The target is the beta subunit of pyruvate:ferredoxin oxidoreductase and related 2-oxoacid:ferredoxin oxidoreductases from Gammaproteobacteria, possibly a single domain of it.

Target sequence: MILNVHAGEQTYSIDVPEHLLDEAEEFFSRMDEDMSRGYQMSRTWVDNPDVYMRCQIVADKLLTALESHNESLGVMMSAYLLKRMPGIRTVHLNLEGDMTEHDFDLA

Starting nanobody, numbered sequentially along the chain: QLQLVESGGGLVQAGGSLRLSCTASGSTYDMGWFRQGPGKEREFVAVIRSRGGRTYYVDSVKGRFTISRDNAKNTLYLQMNSLKSEDTAVYYCAAMTEVSLAFDYWGKGTRVTVSS

Modelled complex:
Amino acid sequence: MILNVHAGEQTYSIDVPEHLLDEAEEFFSRMDEDMSRGYQMSRTWVDNPDVYMRCQIVADKLLTALESHNESLGVMMSAYLLKRMPGIRTVHLNLEGDMTEHDFDLA
Amino acid sequence: QLQLVESGGGLVQAGGSLRLSCTASGSTYDMGWFRQGPGKEREFVAVIRSRGGRTYYVDSVKGRFTISRDNAKNTLYLQMNSLKSEDTAVYYCAAMTEVSLAFDYWGKGTRVTVSS
């Protein structure tokens, strides 16, 4: 399953094995639980991020993985997005450090 | 396992200043300060992002507190100016690693007491 990633002038296509989407559900649930205790999203403390906000948090970590060339982290963050936002095609990453400006295109 | 050690807490009069330090034993990404006042839940104070060094603060400390870091020394700082009695708390250093999505690593805290 393919996630397209736009980061400034760079574009990426991340191929996520479909079996990973099901096999990593416990890991995704733990990520959700960790974020549910509250998260500082740029200027705003968010007590319990909803699914859209959680996807913005994860997209920010995806940007970190791309910048550090950490393929396994990038695949896992992409798998989360594909699983939690059905129909997602593209993530548009904000490069200025404001995770609330990450956005998504759905088919 | 990442270890975080805070220092610089103490007793100070209202209007005074303190600087907190936190030394990390290894590589960190986002780092922050949290605090827990008497009979209160732990609350966010400040964070410094690994990306671009962007900083964010809780509104009650904005303009008075400054978070900074020295990557060469693996040390996080909190400069606290114009201290108020409501700033009295145990202050905790917290950190993320590359793979963590939350602050998974915490120091033991350093106590700050602001007297009138």

All structures and binding effects described here are predicted by computation, and none has been measured.

The first variant changes the binder with Leu101Ile and Ala102Lys. The starting design has no reliable placement on the target, so neither old residue has contacts to describe. Predicted binding is much stronger, and this variant becomes the current lead. Ile101 nestles against the target's Met31, Ile57 and Val58, with a backbone hydrogen bond to target Tyr39, while Lys102 lies against target Asp34 and Tyr39. A branched hydrocarbon in a greasy patch is a plausible anchor, though the credit belongs to the pair.

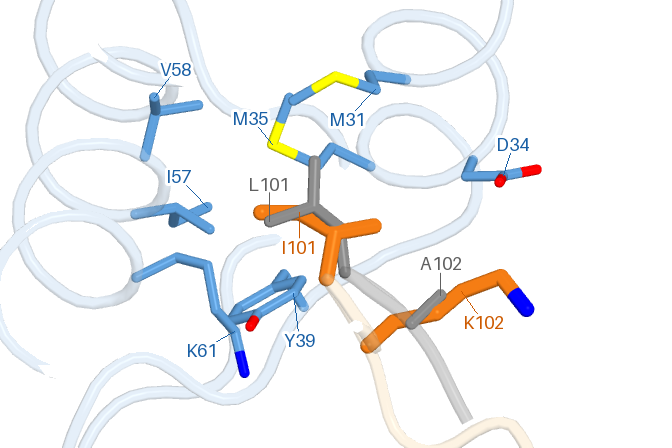
Leu101Ile and Ala102Lys, with old side chains gray, new ones orange, and target residues including Met31, Asp34, Tyr39, Ile57 and Val58 blue. These views use one predicted model apiece and draw its polar contacts as dashes; the text follows the consensus of the predictions, so the two can differ.

Next come Arg54Tyr and Glu98Arg. Binder Arg54 hydrogen-bonds to the backbone of target Glu96. Binder Glu98 hydrogen-bonds to target Ser68 and Asn70 and has a backbone bond to target Lys61. The pair is predicted to be very harmful and is dropped. The binder no longer settles into a trustworthy pose, perhaps because the replacements cannot reproduce these polar links.

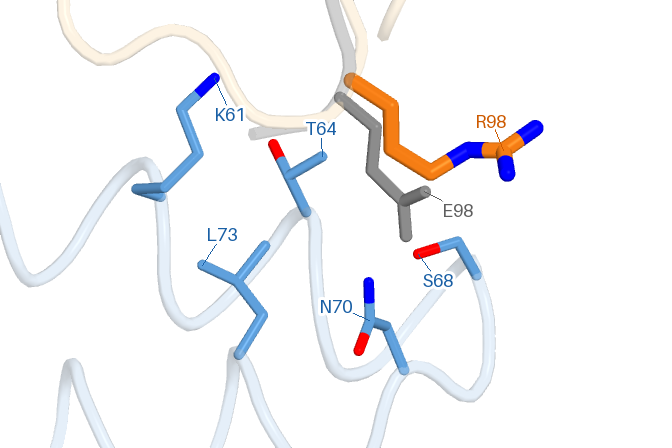
Glu98Arg beside target Lys61, Ser68 and Asn70.

Arg51Ser replaces a binder side chain that forms salt bridges with target Asp60 and Glu67, rests on target Leu63 and Leu95, and hydrogen-bonds to target Thr64. It is predicted to weaken binding greatly, so arginine stays. Serine manages only a hydrogen bond to Glu67, and binder Glu98 loses its bond to target Ser68. Arginine probably suits this site because it offers both charge for the acids and a long stem for the leucines.

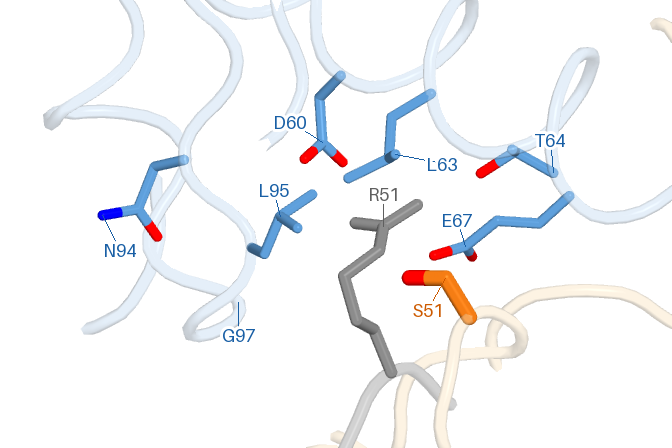
Arg51Ser among target Asp60, Leu63, Thr64, Glu67 and Leu95.

Lys102Arg alters the binder lysine lying against target Asp34 and Tyr39. By the model, this variant is far less likely to bind, and it is set aside. Arginine keeps the Tyr39 contact and hydrogen-bonds to the backbones of target Asp34 and Gly38, but it sits near target Arg37, and binder Ile101 loses touch with target Val58. Charge repulsion and poorer hydrophobic packing may outweigh the new bonds.

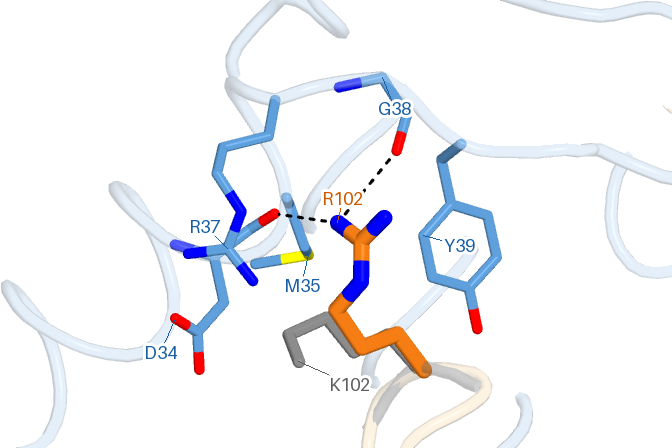
Lys102Arg with target Asp34, Arg37, Gly38 and Tyr39.

Gly52Leu and Asp104Glu change binder residues that have no lasting contact with the target. Together they are predicted to improve binding, and both enter the current lead. Leu52 now leans on target Glu96, while Glu104 still has no steady partner. Binder Lys102 gains a salt bridge to target Asp34, and binder Arg51 trades its links to target Asp60 and Thr64 for a hydrogen bond to the backbone of target Leu95. The added packing may help, but neither mutation is tested alone.

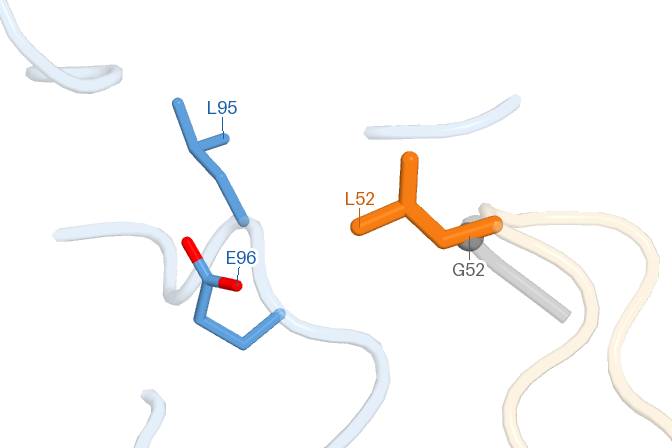
Gly52Leu next to target Leu95 and Glu96.

Arg51Asn removes the binder arginine that now touches target Leu63 and Leu95 and pairs with target Glu67. Predicted binding is weaker, and the current lead stands. Asparagine hydrogen-bonds to Glu67 and to the backbone of target Gly97, against which it also rests. A short, neutral amide seems an incomplete substitute for the salt bridge and leucine contacts.

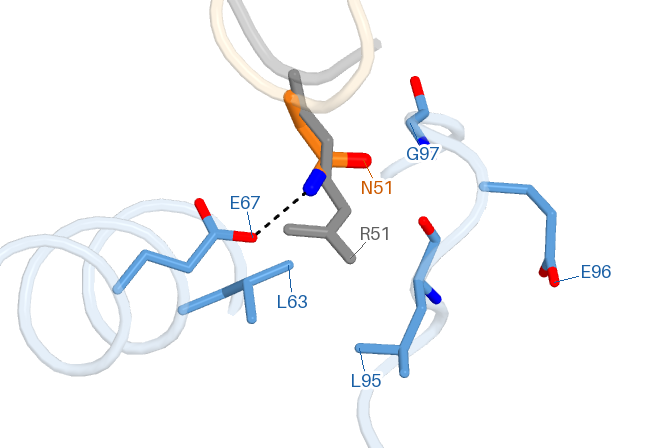
Arg51Asn with target Leu63, Glu67, Leu95 and Gly97.

Another variant combines Arg51Asn with Arg49Lys. Binder Arg49 forms a salt bridge with target Asp60 and hydrogen-bonds to the backbone of target Gly97. The combination is predicted to impair binding severely and is not kept. Lys49 holds the salt bridge but loses the hydrogen bond, Asn51 only grazes the target, and binder Leu52 leaves target Glu96. The result is worse than for Arg51Asn alone, suggesting that position 49 benefits from arginine's forked hydrogen-bonding head as well as its charge.

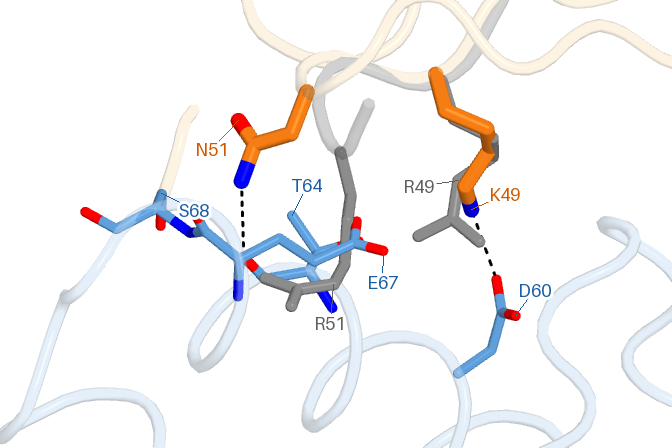
Arg49Lys and Arg51Asn near target Asp60, Thr64, Glu67 and Ser68, with the old binder laid onto the new pose.

Thr97Gln changes a binder residue joined to target Lys61 by a backbone hydrogen bond. The mutation is predicted to be very harmful, so threonine remains. Glutamine loses that bond and merely brushes Lys61, although binder Arg54 gains a salt bridge with target Glu96. The compact, branched threonine may hold the loop in the shape the backbone bond requires.

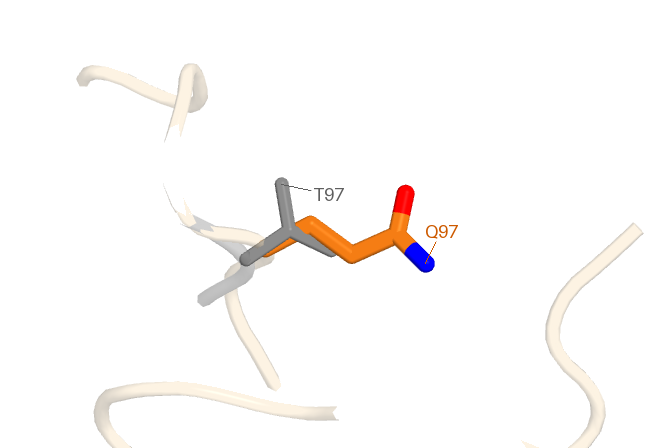
Thr97Gln, with no target residue close enough to be drawn.

Tyr29Leu comes with Arg54Lys. Binder Tyr29 rests on target Thr64, while binder Arg54 touches target Gly97 and hydrogen-bonds to the backbone of target Glu96. The model rates the variant less likely to bind, and it is discarded. Leu29 scarcely reaches Thr64, Lys54 keeps only the Gly97 contact, and binder Ile101 separates from target Val58. Lost packing, the lost hydrogen bond, or both could be responsible.

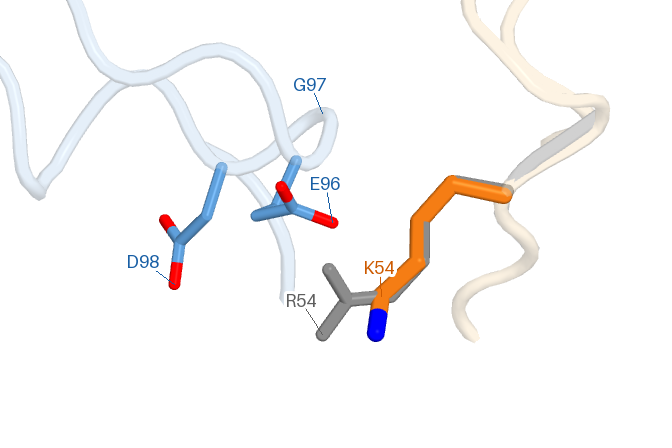
Arg54Lys beside target Glu96, Gly97 and Asp98.

Tyr29Ala and Arg51Asn replace both the binder ring on target Thr64 and the arginine spanning target Leu63, Glu67 and Leu95. Predicted binding is much weaker, and neither is retained. Ala29 has no stable contact, and Asn51 only hydrogen-bonds to Glu67. Binder Arg54 and Tyr56 pick up packing, but binder Leu52 and Ile101 lose target Glu96 and Val58, respectively. Comparison with Arg51Asn alone suggests that the tyrosine's bulk contributes.

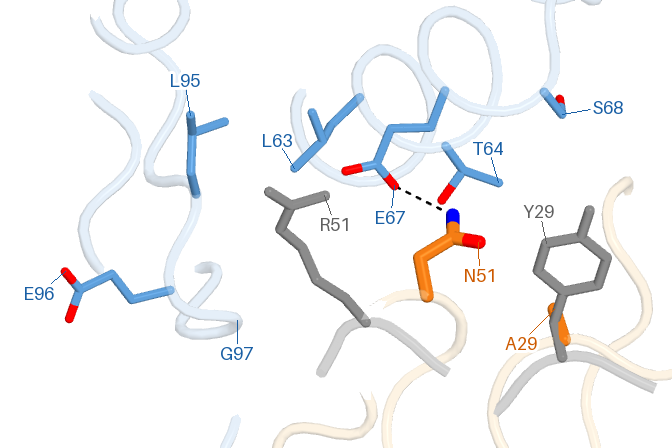
Tyr29Ala and Arg51Asn with target Leu63, Thr64, Glu67 and Leu95.

Leu52Trp enlarges the binder residue on target Glu96, while Ile101Leu restores the starting residue where isoleucine meets target Met31, Ile57 and Val58. The pair is predicted to weaken binding sharply and is rejected. No dependable pose emerges. The starting design also has Leu101 and lacks one, hinting that the patch prefers isoleucine's shape, but the bulky tryptophan could also be the cause.

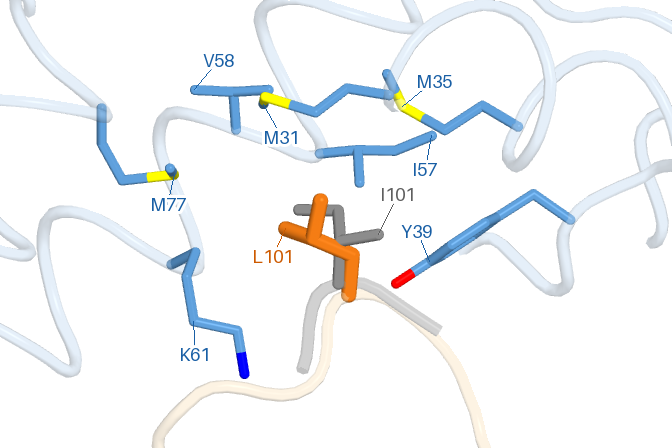
Ile101Leu among target Met31, Met35, Tyr39, Ile57 and Val58.

Arg51Ser is now tried in the current lead, where binder Arg51 engages target Leu63, Glu67 and Leu95. It is again predicted to be very harmful and is left out. Only a hydrogen bond to Glu67 remains at this position. Arginine's reach and charge thus appear valuable even without its salt bridge to target Asp60.

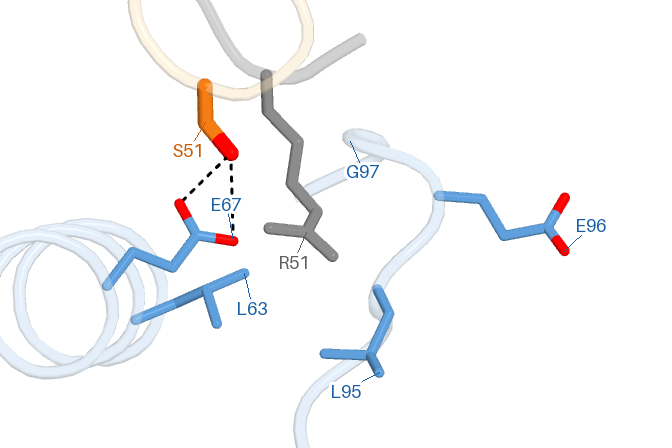
Arg51Ser near target Leu63, Glu67 and Leu95.

Tyr56Leu is paired with Lys102His. Binder Tyr56 lies against target Ser42 and Arg43 and hydrogen-bonds to the backbone of target Gly97, while binder Lys102 forms a salt bridge with target Asp34. This variant is far less likely to bind, by the model, so the current lead is unchanged. Leu56 touches target Arg43, Gly97 and Asp98 without the hydrogen bond. His102 contacts target Tyr39 and hydrogen-bonds to Asp34, and binder Arg51 loses its polar links to target Glu67 and Leu95. New packing apparently cannot repay the lost polar interactions.

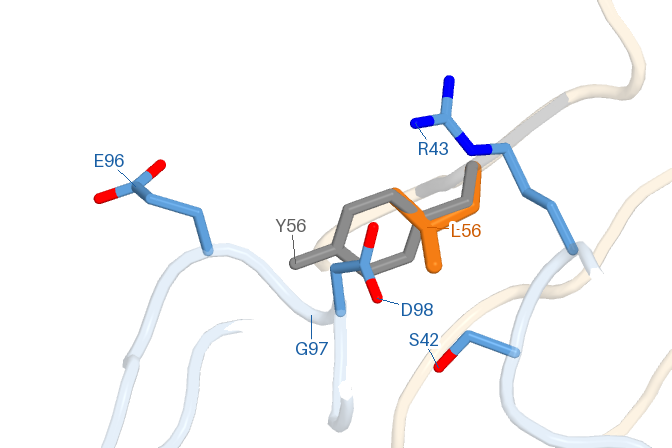
Tyr56Leu near target Ser42, Arg43, Gly97 and Asp98, with the old binder laid onto the new pose.

Arg49Val and Arg51Lys change the binder arginines paired with target Asp60 and Glu67, respectively. They are predicted to impair binding greatly and are not carried forward. The model cannot place this binder with confidence. Valine cannot form a salt bridge, and lysine may not match arginine's reach, but their effects cannot be separated.

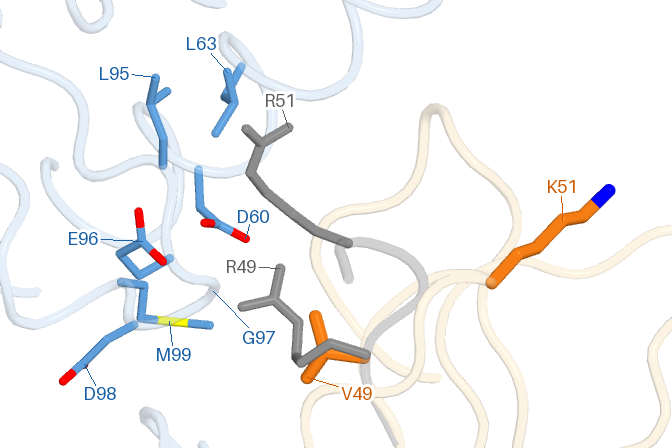
Arg49Val and Arg51Lys near target Asp60, Leu63, Leu95 and Gly97, with the variant laid onto the earlier design's pose.

Leu52Arg swaps the binder leucine resting on target Glu96. It is predicted to strengthen binding and joins the current lead. Arginine keeps that packing, adds a salt bridge to Glu96 and hydrogen-bonds to the backbone of target Leu95. Binder Arg51 gives up its own bond to that backbone and regains target Asp60, while binder Phe34 and Phe44 meet target Trp45. Binder Lys62 also no longer sits near the like charge of target Arg43. A long, positive side chain probably complements the glutamate better than a purely hydrophobic one.

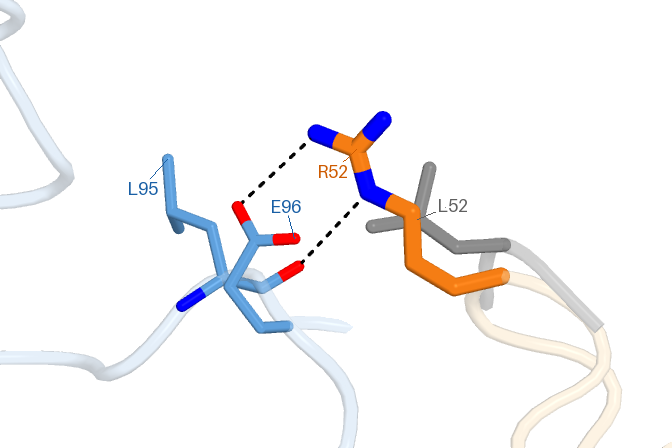
Leu52Arg beside target Leu95 and Glu96.

Arg52Asn and Tyr56His replace that binder arginine on target Leu95 and Glu96, along with the tyrosine touching target Ser42, Arg43 and Gly97. Predicted binding is far weaker, and both are dropped. With no reliable pose, there are no new contacts to explain the result, though both shorter side chains may fail to reach their partners.

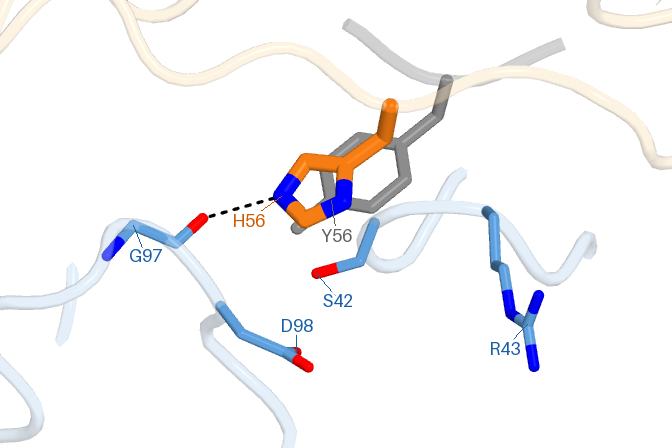
Tyr56His with target Ser42, Arg43, Gly97 and Asp98.

The best design overall carries Gly52Arg, Leu101Ile, Ala102Lys and Asp104Glu. Its interface is modelled with confidence, and its predicted binding is much stronger than that of the starting nanobody.

Final sequence: QLQLVESGGGLVQAGGSLRLSCTASGSTYDMGWFRQGPGKEREFVAVIRSRRGRTYYVDSVKGRFTISRDNAKNTLYLQMNSLKSEDTAVYYCAAMTEVSIKFEYWGKGTRVTVSS

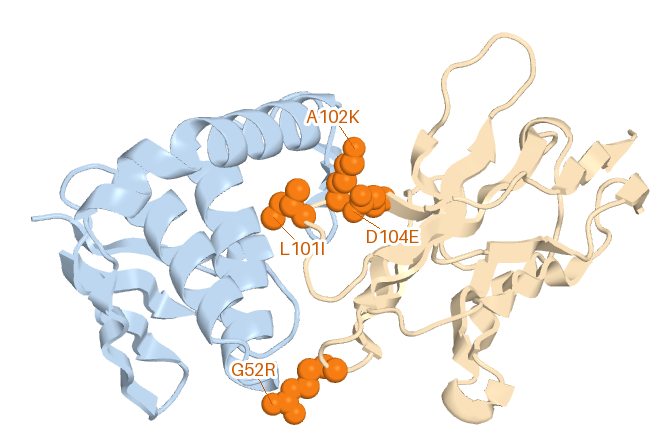
The whole final complex, with the target pale blue, the binder pale orange, and side chains that differ from the start as orange spheres.

Against this target, the predictions favor arginines at binder positions 49, 51 and 52, facing the target's acidic Asp60, Glu67 and Glu96 and the backbone from Leu95 to Gly97. The evidence is most direct at 51 and 52, where single mutations isolate the effect. They also favor isoleucine at binder position 101, in the hydrophobic patch of target Met31, Met35, Ile57 and Val58, together with lysine at 102 beside target Asp34.

Around these, the model prefers binder Thr97, with its backbone bond to target Lys61. Binder Tyr29 and Tyr56 supply aromatic packing, and binder Arg54 and Glu98 supply hydrogen bonds, although each is changed only in combination. Binder Glu104 has no demonstrated role.

The predictions argue against shortening the arginines, trimming the tyrosines, or placing an arginine at binder position 102, close to target Arg37. Even swaps between lysine and arginine deserve caution here, because keeping the charge does not guarantee keeping the contacts.